# Nanobody variants against an HPt domain-containing protein

The target was an HPt domain-containing protein from Bacteroidota.

Target sequence: MYLFRRNIDHTYLDEVYGGERDIITMMMGVFLSDSVPSWESVATSLANNDYVTAGQVVHRIKPSFTMIGLQDFHEPVQALEHALKHGAAKSVVQDLHKLIDEELALIIPQIEAYLSEES

Starting nanobody, numbered sequentially along its chain: EVQLVESGGGVVQPGGSLRLSCAASGFFLKMRALYWYRQAAGIERELIASITTGGSINYVDSVKGRFTISRDNSENTMYLQMNSLRAEDTGLYYCAAGFRVLGPGGRILLRYWGQGTLVTVSS

Backbone model:
């Protein structure tokens, strides 16, 4: 199905941001302060059967995963957006949401570790 | 609406125990580092315990071995078990939740605070 290596792709980050650690740190901080709370709002929208709002939020935050080196999230997040847009069965939406939510919770400690190494 | 609400404070004798709770609404604790602070009269609020999203726990020396922080993600609630209480533990106890969001050195921005629960340790 979907494979998660459960690491941040530092090679990608170095390539894209040219080794600018301050930029990477800023992007990770924004992810925690904006993308994570936005992702949490998707759960609320789903509980209210508001697939339109949920899909709009998923669409908006989708690029933020790859921007901080979480490439393995791209495909499942895109699949969730597609399912919300096209009215897929509730169980398909719930399974995709649960998968992404669980993997995101496992990766946040690595983001926090990266930020704590900054000096 | 985003809230943290502390409960479980009260009056207890020296050597006694209390269990504080911190319930969150409007956001999920599982994606936040969580903190307990206390404030004695005339003193600045001090960090006493923390638990990261990954489950790493830290205590200040004055409470180590006596206090235990924990979280229950299914109940969206954090706890502080306080044993062997002393008069010096008297104060207003706050829970807080936050991230490392911005700034050099990985500084923590604590976005959410409770209003506090009073603990009084006296004979």

All structures and binding effects described here came from computation, not experiment.

## CDR2 and CDR1

The first step combined Thr52Ala and Thr53Ser in the binder's CDR2, and under these mutations interaction with the target was predicted to be disfavoured. Neither the variant nor the starting design could be placed reliably on the target, so contacts offered no explanation. The starting design remained the reference.

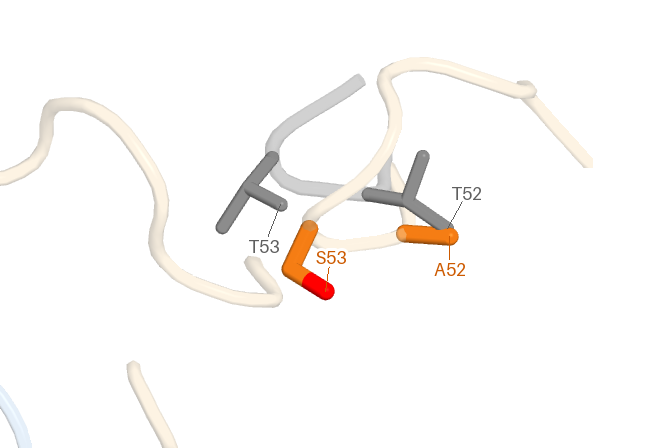
Thr52Ala and Thr53Ser, with the old binder laid onto the new pose, old side chains gray and new ones orange; target residues, blue elsewhere, are too distant to appear. Each close-up shows one of several predicted models, with close polar atoms joined by dashes; a bond that most other predictions lack is treated as absent in the text.

With Ala33Ser in CDR1, predicted binding went up sharply, and this variant became the reference. The complex now had a well-defined arrangement, in which the binder's Ser33 hydrogen-bonded to target Glu112. Serine adds only a hydroxyl to alanine, which probably gave the carboxylate a partner at little cost in space.

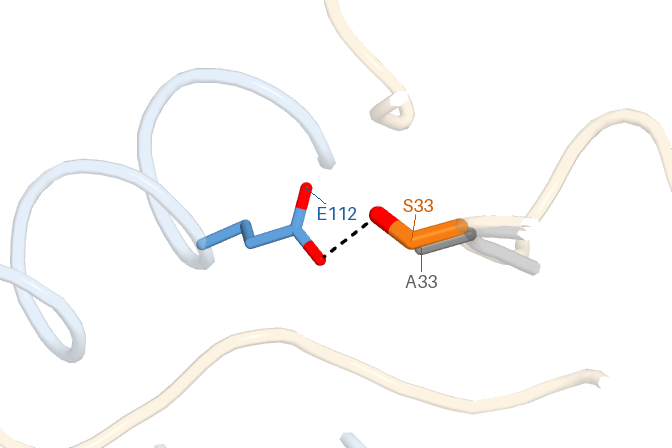
Ala33Ser beside target Glu112.

Phe27Asn with Thr53Arg gave a binder predicted to be far looser than the reference, and one with no dependable placement. The binder's Phe27 had only grazed target Glu40, but its Thr53 had rested against target Ile108, Pro109 and Glu112, making backbone and side-chain hydrogen bonds to the glutamate. Arginine may have been too long for that niche, although either mutation could have been responsible.

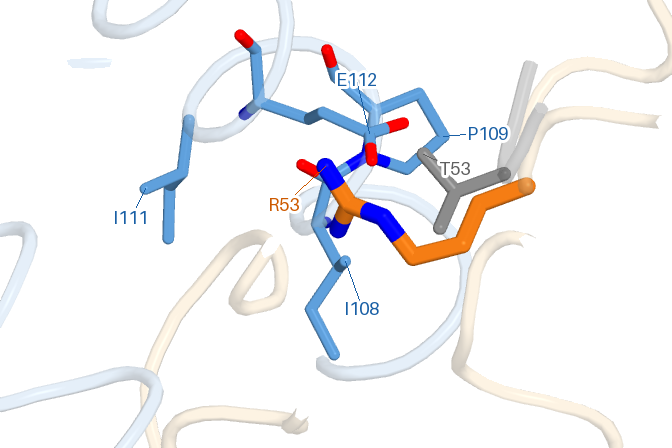
Thr53Arg laid onto the reference pose, with target Ile108, Pro109, Ile111 and Glu112.

In simulations of the complex, the Met31Phe variant was predicted to bind much less favourably than the reference. Met31 of CDR1 had occupied a hydrophobic patch formed by target Val36, Leu104, Ala105 and Ile108. Phenylalanine kept these partners and also reached target Trp39 and Glu40, but the binder shifted, suggesting that the rigid ring was accommodated here at the expense of the overall fit.

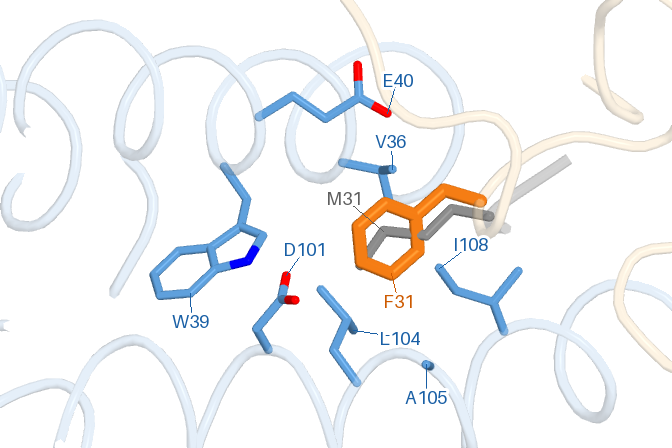
Met31Phe among target Val36, Trp39, Glu40, Leu104, Ala105 and Ile108.

The Gly54Leu variant probably bound worse, according to the prediction. In CDR2, glycine had brushed target Pro109 and Glu112. Leucine settled against the proline, but the binder's neighbouring Thr53 stopped packing against the glutamate, so the added bulk may have disturbed a more useful contact than it created.

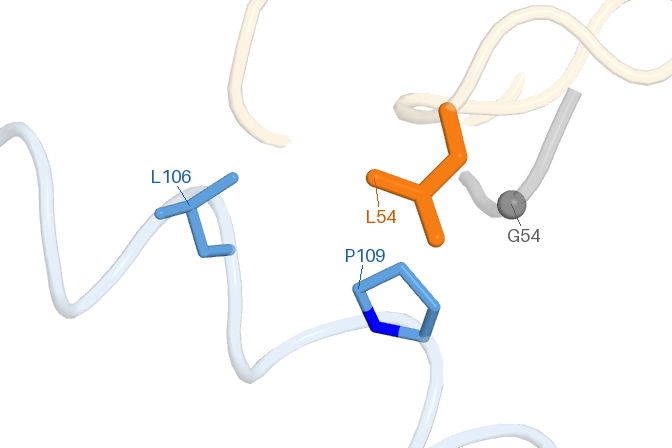
Gly54Leu near target Leu106 and Pro109.

Under Ser33Thr, the computed interaction was strongly disfavoured. Threonine preserved the hydrogen bond to target Glu112, and the binder's Met31 and Phe99 gained contacts with target Asp101 and Ile108, respectively. However, the binder's Thr53 lost its packing against target Ile108 and its hydrogen bonds to target Glu112. The extra methyl group apparently upset the way CDR1 and CDR2 shared that glutamate.

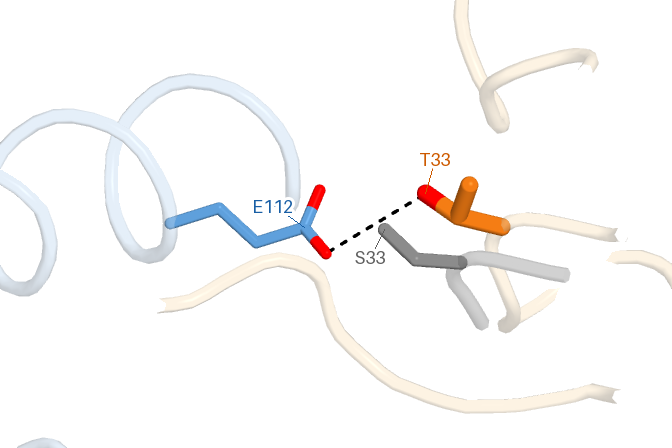
Ser33Thr beside target Glu112.

With Phe27Glu in CDR1, predicted binding fell steeply, and the binder could no longer be positioned reliably. The original ring's marginal contact with target Glu40 hardly accounted for so large an effect. Repulsion between the glutamates was one possibility; another was that the ring had supported the shape of the loop.

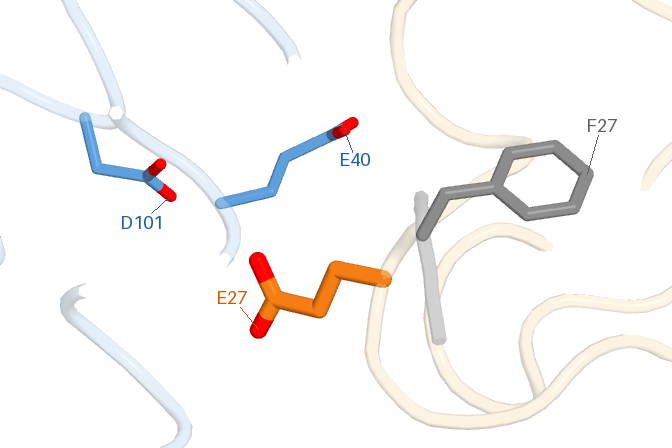
Phe27Glu laid onto the reference pose, with target Glu40 and Asp101.

## CDR3 and the aromatic edge of CDR1

Phe99Arg in CDR3 yielded a binder expected to be far looser than the reference. Phenylalanine had lain against target Leu32, whereas the arginine variant had no well-defined binding arrangement. A charged side chain was presumably a poor substitute beside an aliphatic one.

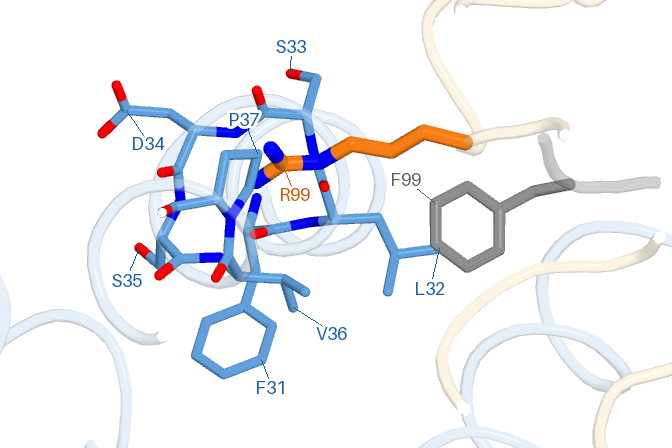
Phe99Arg laid onto the reference pose, with the target segment from Phe31 to Pro37.

In the modelled complex, the Leu102Arg variant was predicted to bind more favourably, and it became the reference, carrying Ala33Ser with it. Both leucine and arginine at this CDR3 position made a main-chain hydrogen bond to the backbone of target Leu115, so the contacts did not explain the gain. A positive charge may have suited the target's acidic C-terminal end, although no salt bridge appeared.

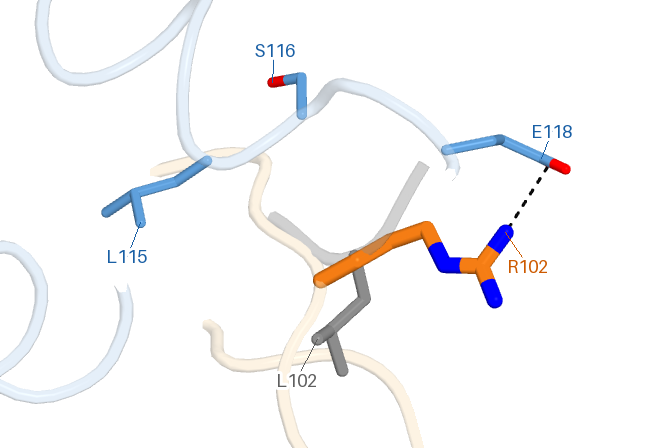
Leu102Arg near target Leu115, Ser116 and Glu118.

The Phe27Tyr variant was predicted to bind worse. Tyrosine made no lasting target contact in place of the light touch on target Glu40, and the binder's adjacent Phe28 lost its backbone hydrogen bond to that residue. Since every more polar replacement at position 27 accompanied a decline, the plain phenyl ring may have served to position CDR1.

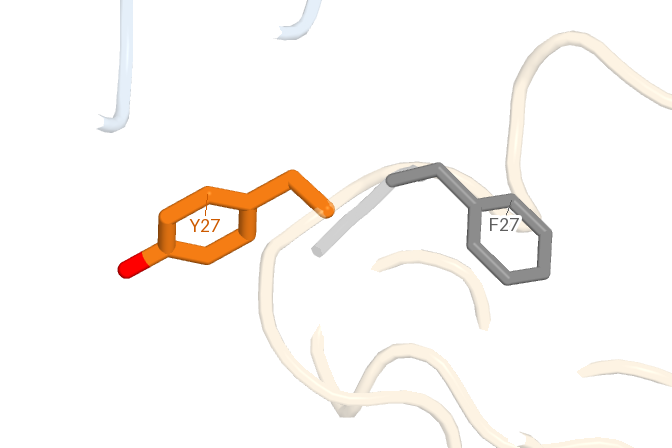
Phe27Tyr, with the old binder laid onto the new pose and no target residue close enough to draw.

Under Phe28Met, the modelled interaction was disfavoured. The backbone hydrogen bond from this CDR1 position to target Glu40 survived, but packing against target Glu40 and Ala43 disappeared. A flat ring probably covered this stretch of helix better than a flexible methionine.

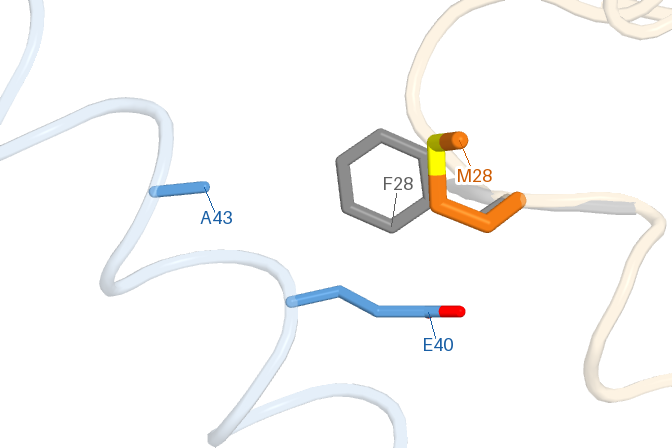
Phe28Met beside target Glu40 and Ala43.

With Arg100Ser in CDR3, predicted binding stayed about where it was, and the mutation was not retained. Both residues hydrogen-bonded to target Glu112 and Ser116 through their backbone, which plausibly explained why side-chain length and charge mattered so little.

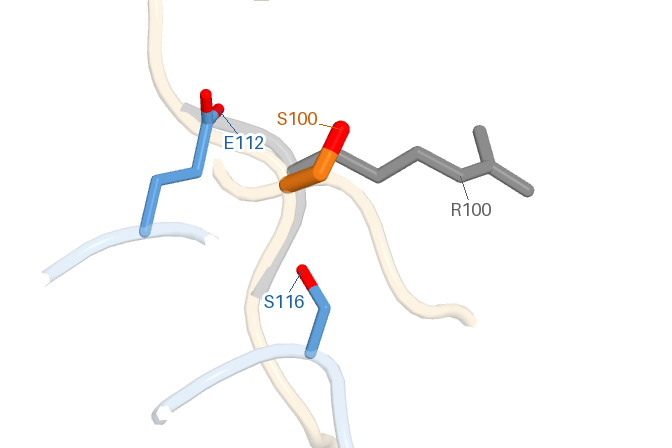
Arg100Ser near target Glu112 and Ser116.

Phe99Asn produced a binder computed to be far looser than the reference. The binder's Phe99 had packed against target Leu32 and Glu112, and with asparagine no trustworthy placement emerged. That a small neutral amide fared poorly, as arginine had, pointed to the loss of hydrophobic surface rather than to charge alone.

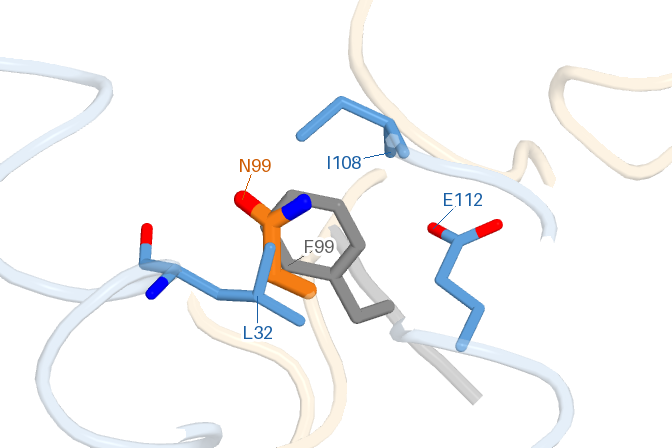
Phe99Asn with target Leu32, Ile108 and Glu112.

## CDR1 and CDR3 across the target helices

In simulations, the variant combining Met31Phe and Leu109Trp was predicted to bind more favourably than the reference and replaced it, with both mutations carried forward. The binder's Phe31 again added target Trp39 and Glu40 to the patch that methionine had covered. In CDR3, where Leu109 had made no persistent contact, Trp109 leaned on target Ser33, while the binder's Val101 ceased to pack against target Leu115. Because Met31Phe alone had fared much worse, tryptophan may have supplied the gain or helped the ring fit. However, Leu109Trp was never tried separately, and Leu102Arg had entered in the meantime, so credit could not be assigned.

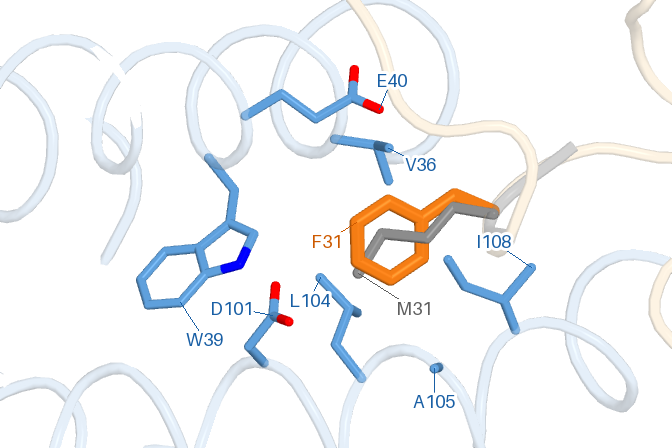
Met31Phe, from the paired mutations, among target Val36, Trp39, Glu40, Leu104, Ala105 and Ile108.

The Gly98Tyr variant was expected to bind far worse. Glycine, near the base of CDR3, had only skimmed target Glu112, and the tyrosine variant could not be placed with confidence. The loop may have lacked room for a ring there, or depended on the backbone freedom of glycine.

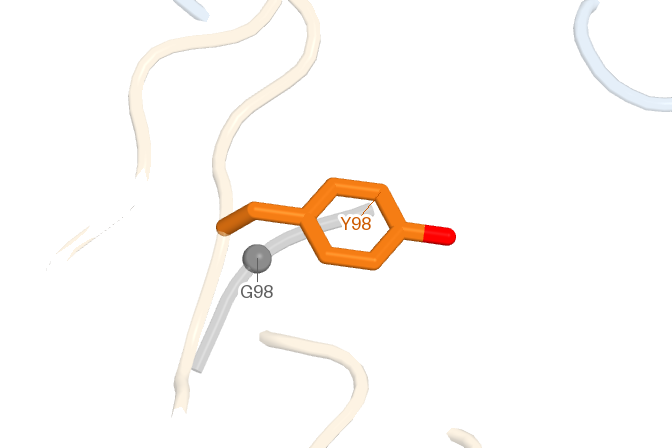
Gly98Tyr laid onto the reference pose, with no target residue close enough to draw.

Under Lys30Tyr, interaction with the target was predicted to be strongly disfavoured. Lys30 of CDR1 had formed a salt bridge with target Asp101, which uncharged tyrosine could not reproduce, and the variant's position became uncertain. The ion pair probably helped anchor the loop beside the hydrophobic patch.

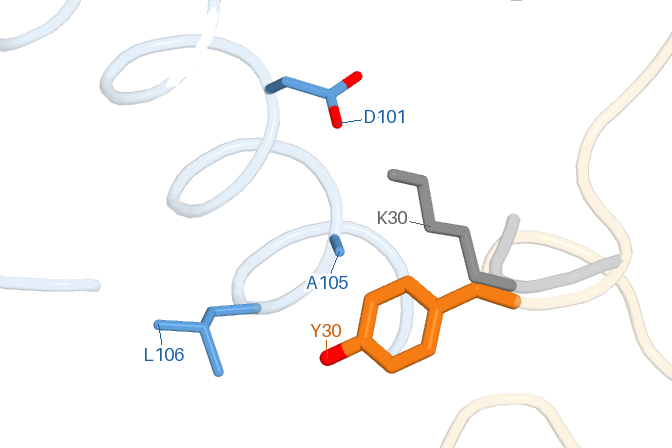
Lys30Tyr laid onto the reference pose, with target Asp101, Ala105 and Leu106.

With Phe99Lys and Val101Leu together in CDR3, computed binding dropped sharply. Lysine lay against target Leu115 instead of the ring's partners, target Leu32 and Glu112, and leucine lost valine's faint contacts with target Leu115 and Glu117. The binder shifted, and its Ser33 gained a backbone hydrogen bond to target Glu112. The result agreed with the other replacements of the binder's Phe99, although Val101Leu may have contributed.

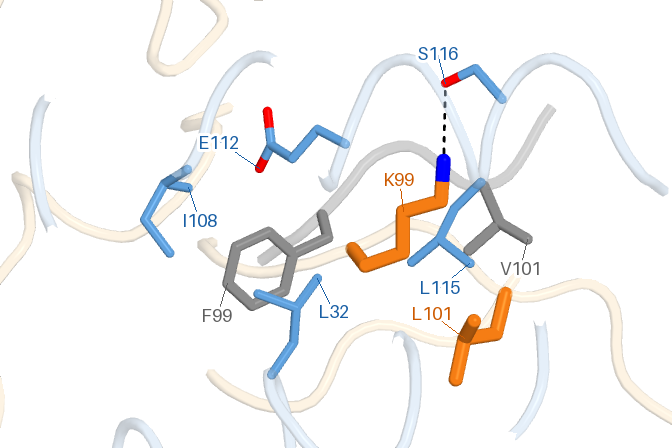
Phe99Lys and Val101Leu with target Leu32, Ile108, Glu112, Leu115 and Ser116.

The Arg32Tyr step left the binder far looser than the reference in the prediction. Arg32 of CDR1 had formed a salt bridge with target Glu40; tyrosine instead hydrogen-bonded to that residue and packed against it. The binder's Lys30 and Arg111 also gained contacts with target Ala105 and Pro37, respectively. These additions apparently could not make up for the lost charge pair.

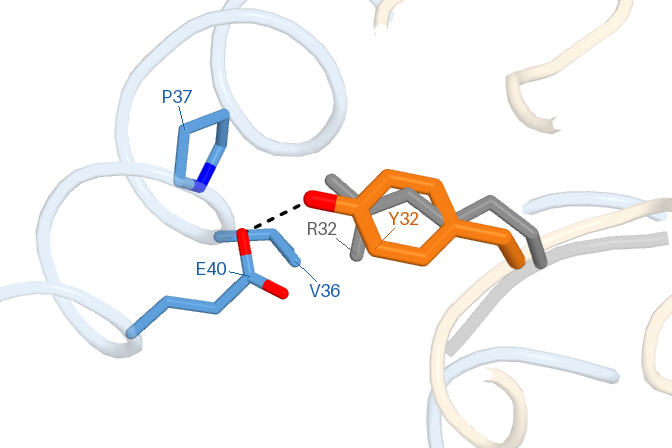
Arg32Tyr near target Val36, Pro37 and Glu40.

## The interface as a whole

The highest-ranked design carried Met31Phe, Ala33Ser, Leu102Arg and Leu109Trp, and was predicted to bind far better than the starting nanobody, through a confidently modelled interface.

Final sequence: EVQLVESGGGVVQPGGSLRLSCAASGFFLKFRSLYWYRQAAGIERELIASITTGGSINYVDSVKGRFTISRDNSENTMYLQMNSLRAEDTGLYYCAAGFRVRGPGGRIWLRYWGQGTLVTVSS

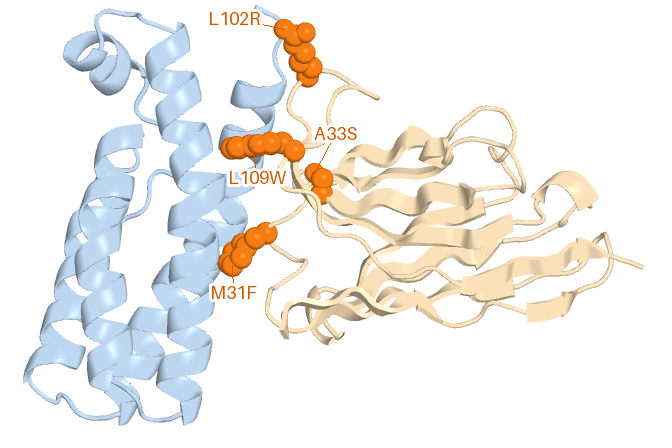
The whole final complex, with the target pale blue, the binder pale orange and side chains that differ from the start as orange spheres.

The predictions favoured a binder that covered the target's hydrophobic patch while pairing with the acidic residues around it. This called for positive side chains at binder positions 30 and 32, opposite target Asp101 and Glu40, and small hydroxyl-bearing ones, serine at 33 and threonine at 53, around target Glu112. Binder position 31 covered the patch at target Val36, Leu104, Ala105 and Ile108 with a hydrophobic side chain, though phenylalanine was favoured there only in a binder that also had Arg102 and Trp109. The binder's Phe28 and Phe99 supplied aromatic packing near target Ala43 and Leu32, respectively, and its Trp109 and Leu110 met target Ser33. Arginine was preferred to leucine at binder position 102, while position 100 tolerated serine.

Within the binder, the predictions argued against extra bulk at positions 33, 54 and 98, more polar replacements for Phe27 or Phe99, loss of the ring at 28, and exchanging either salt bridge for tyrosine, even where the exchange brought additional contacts.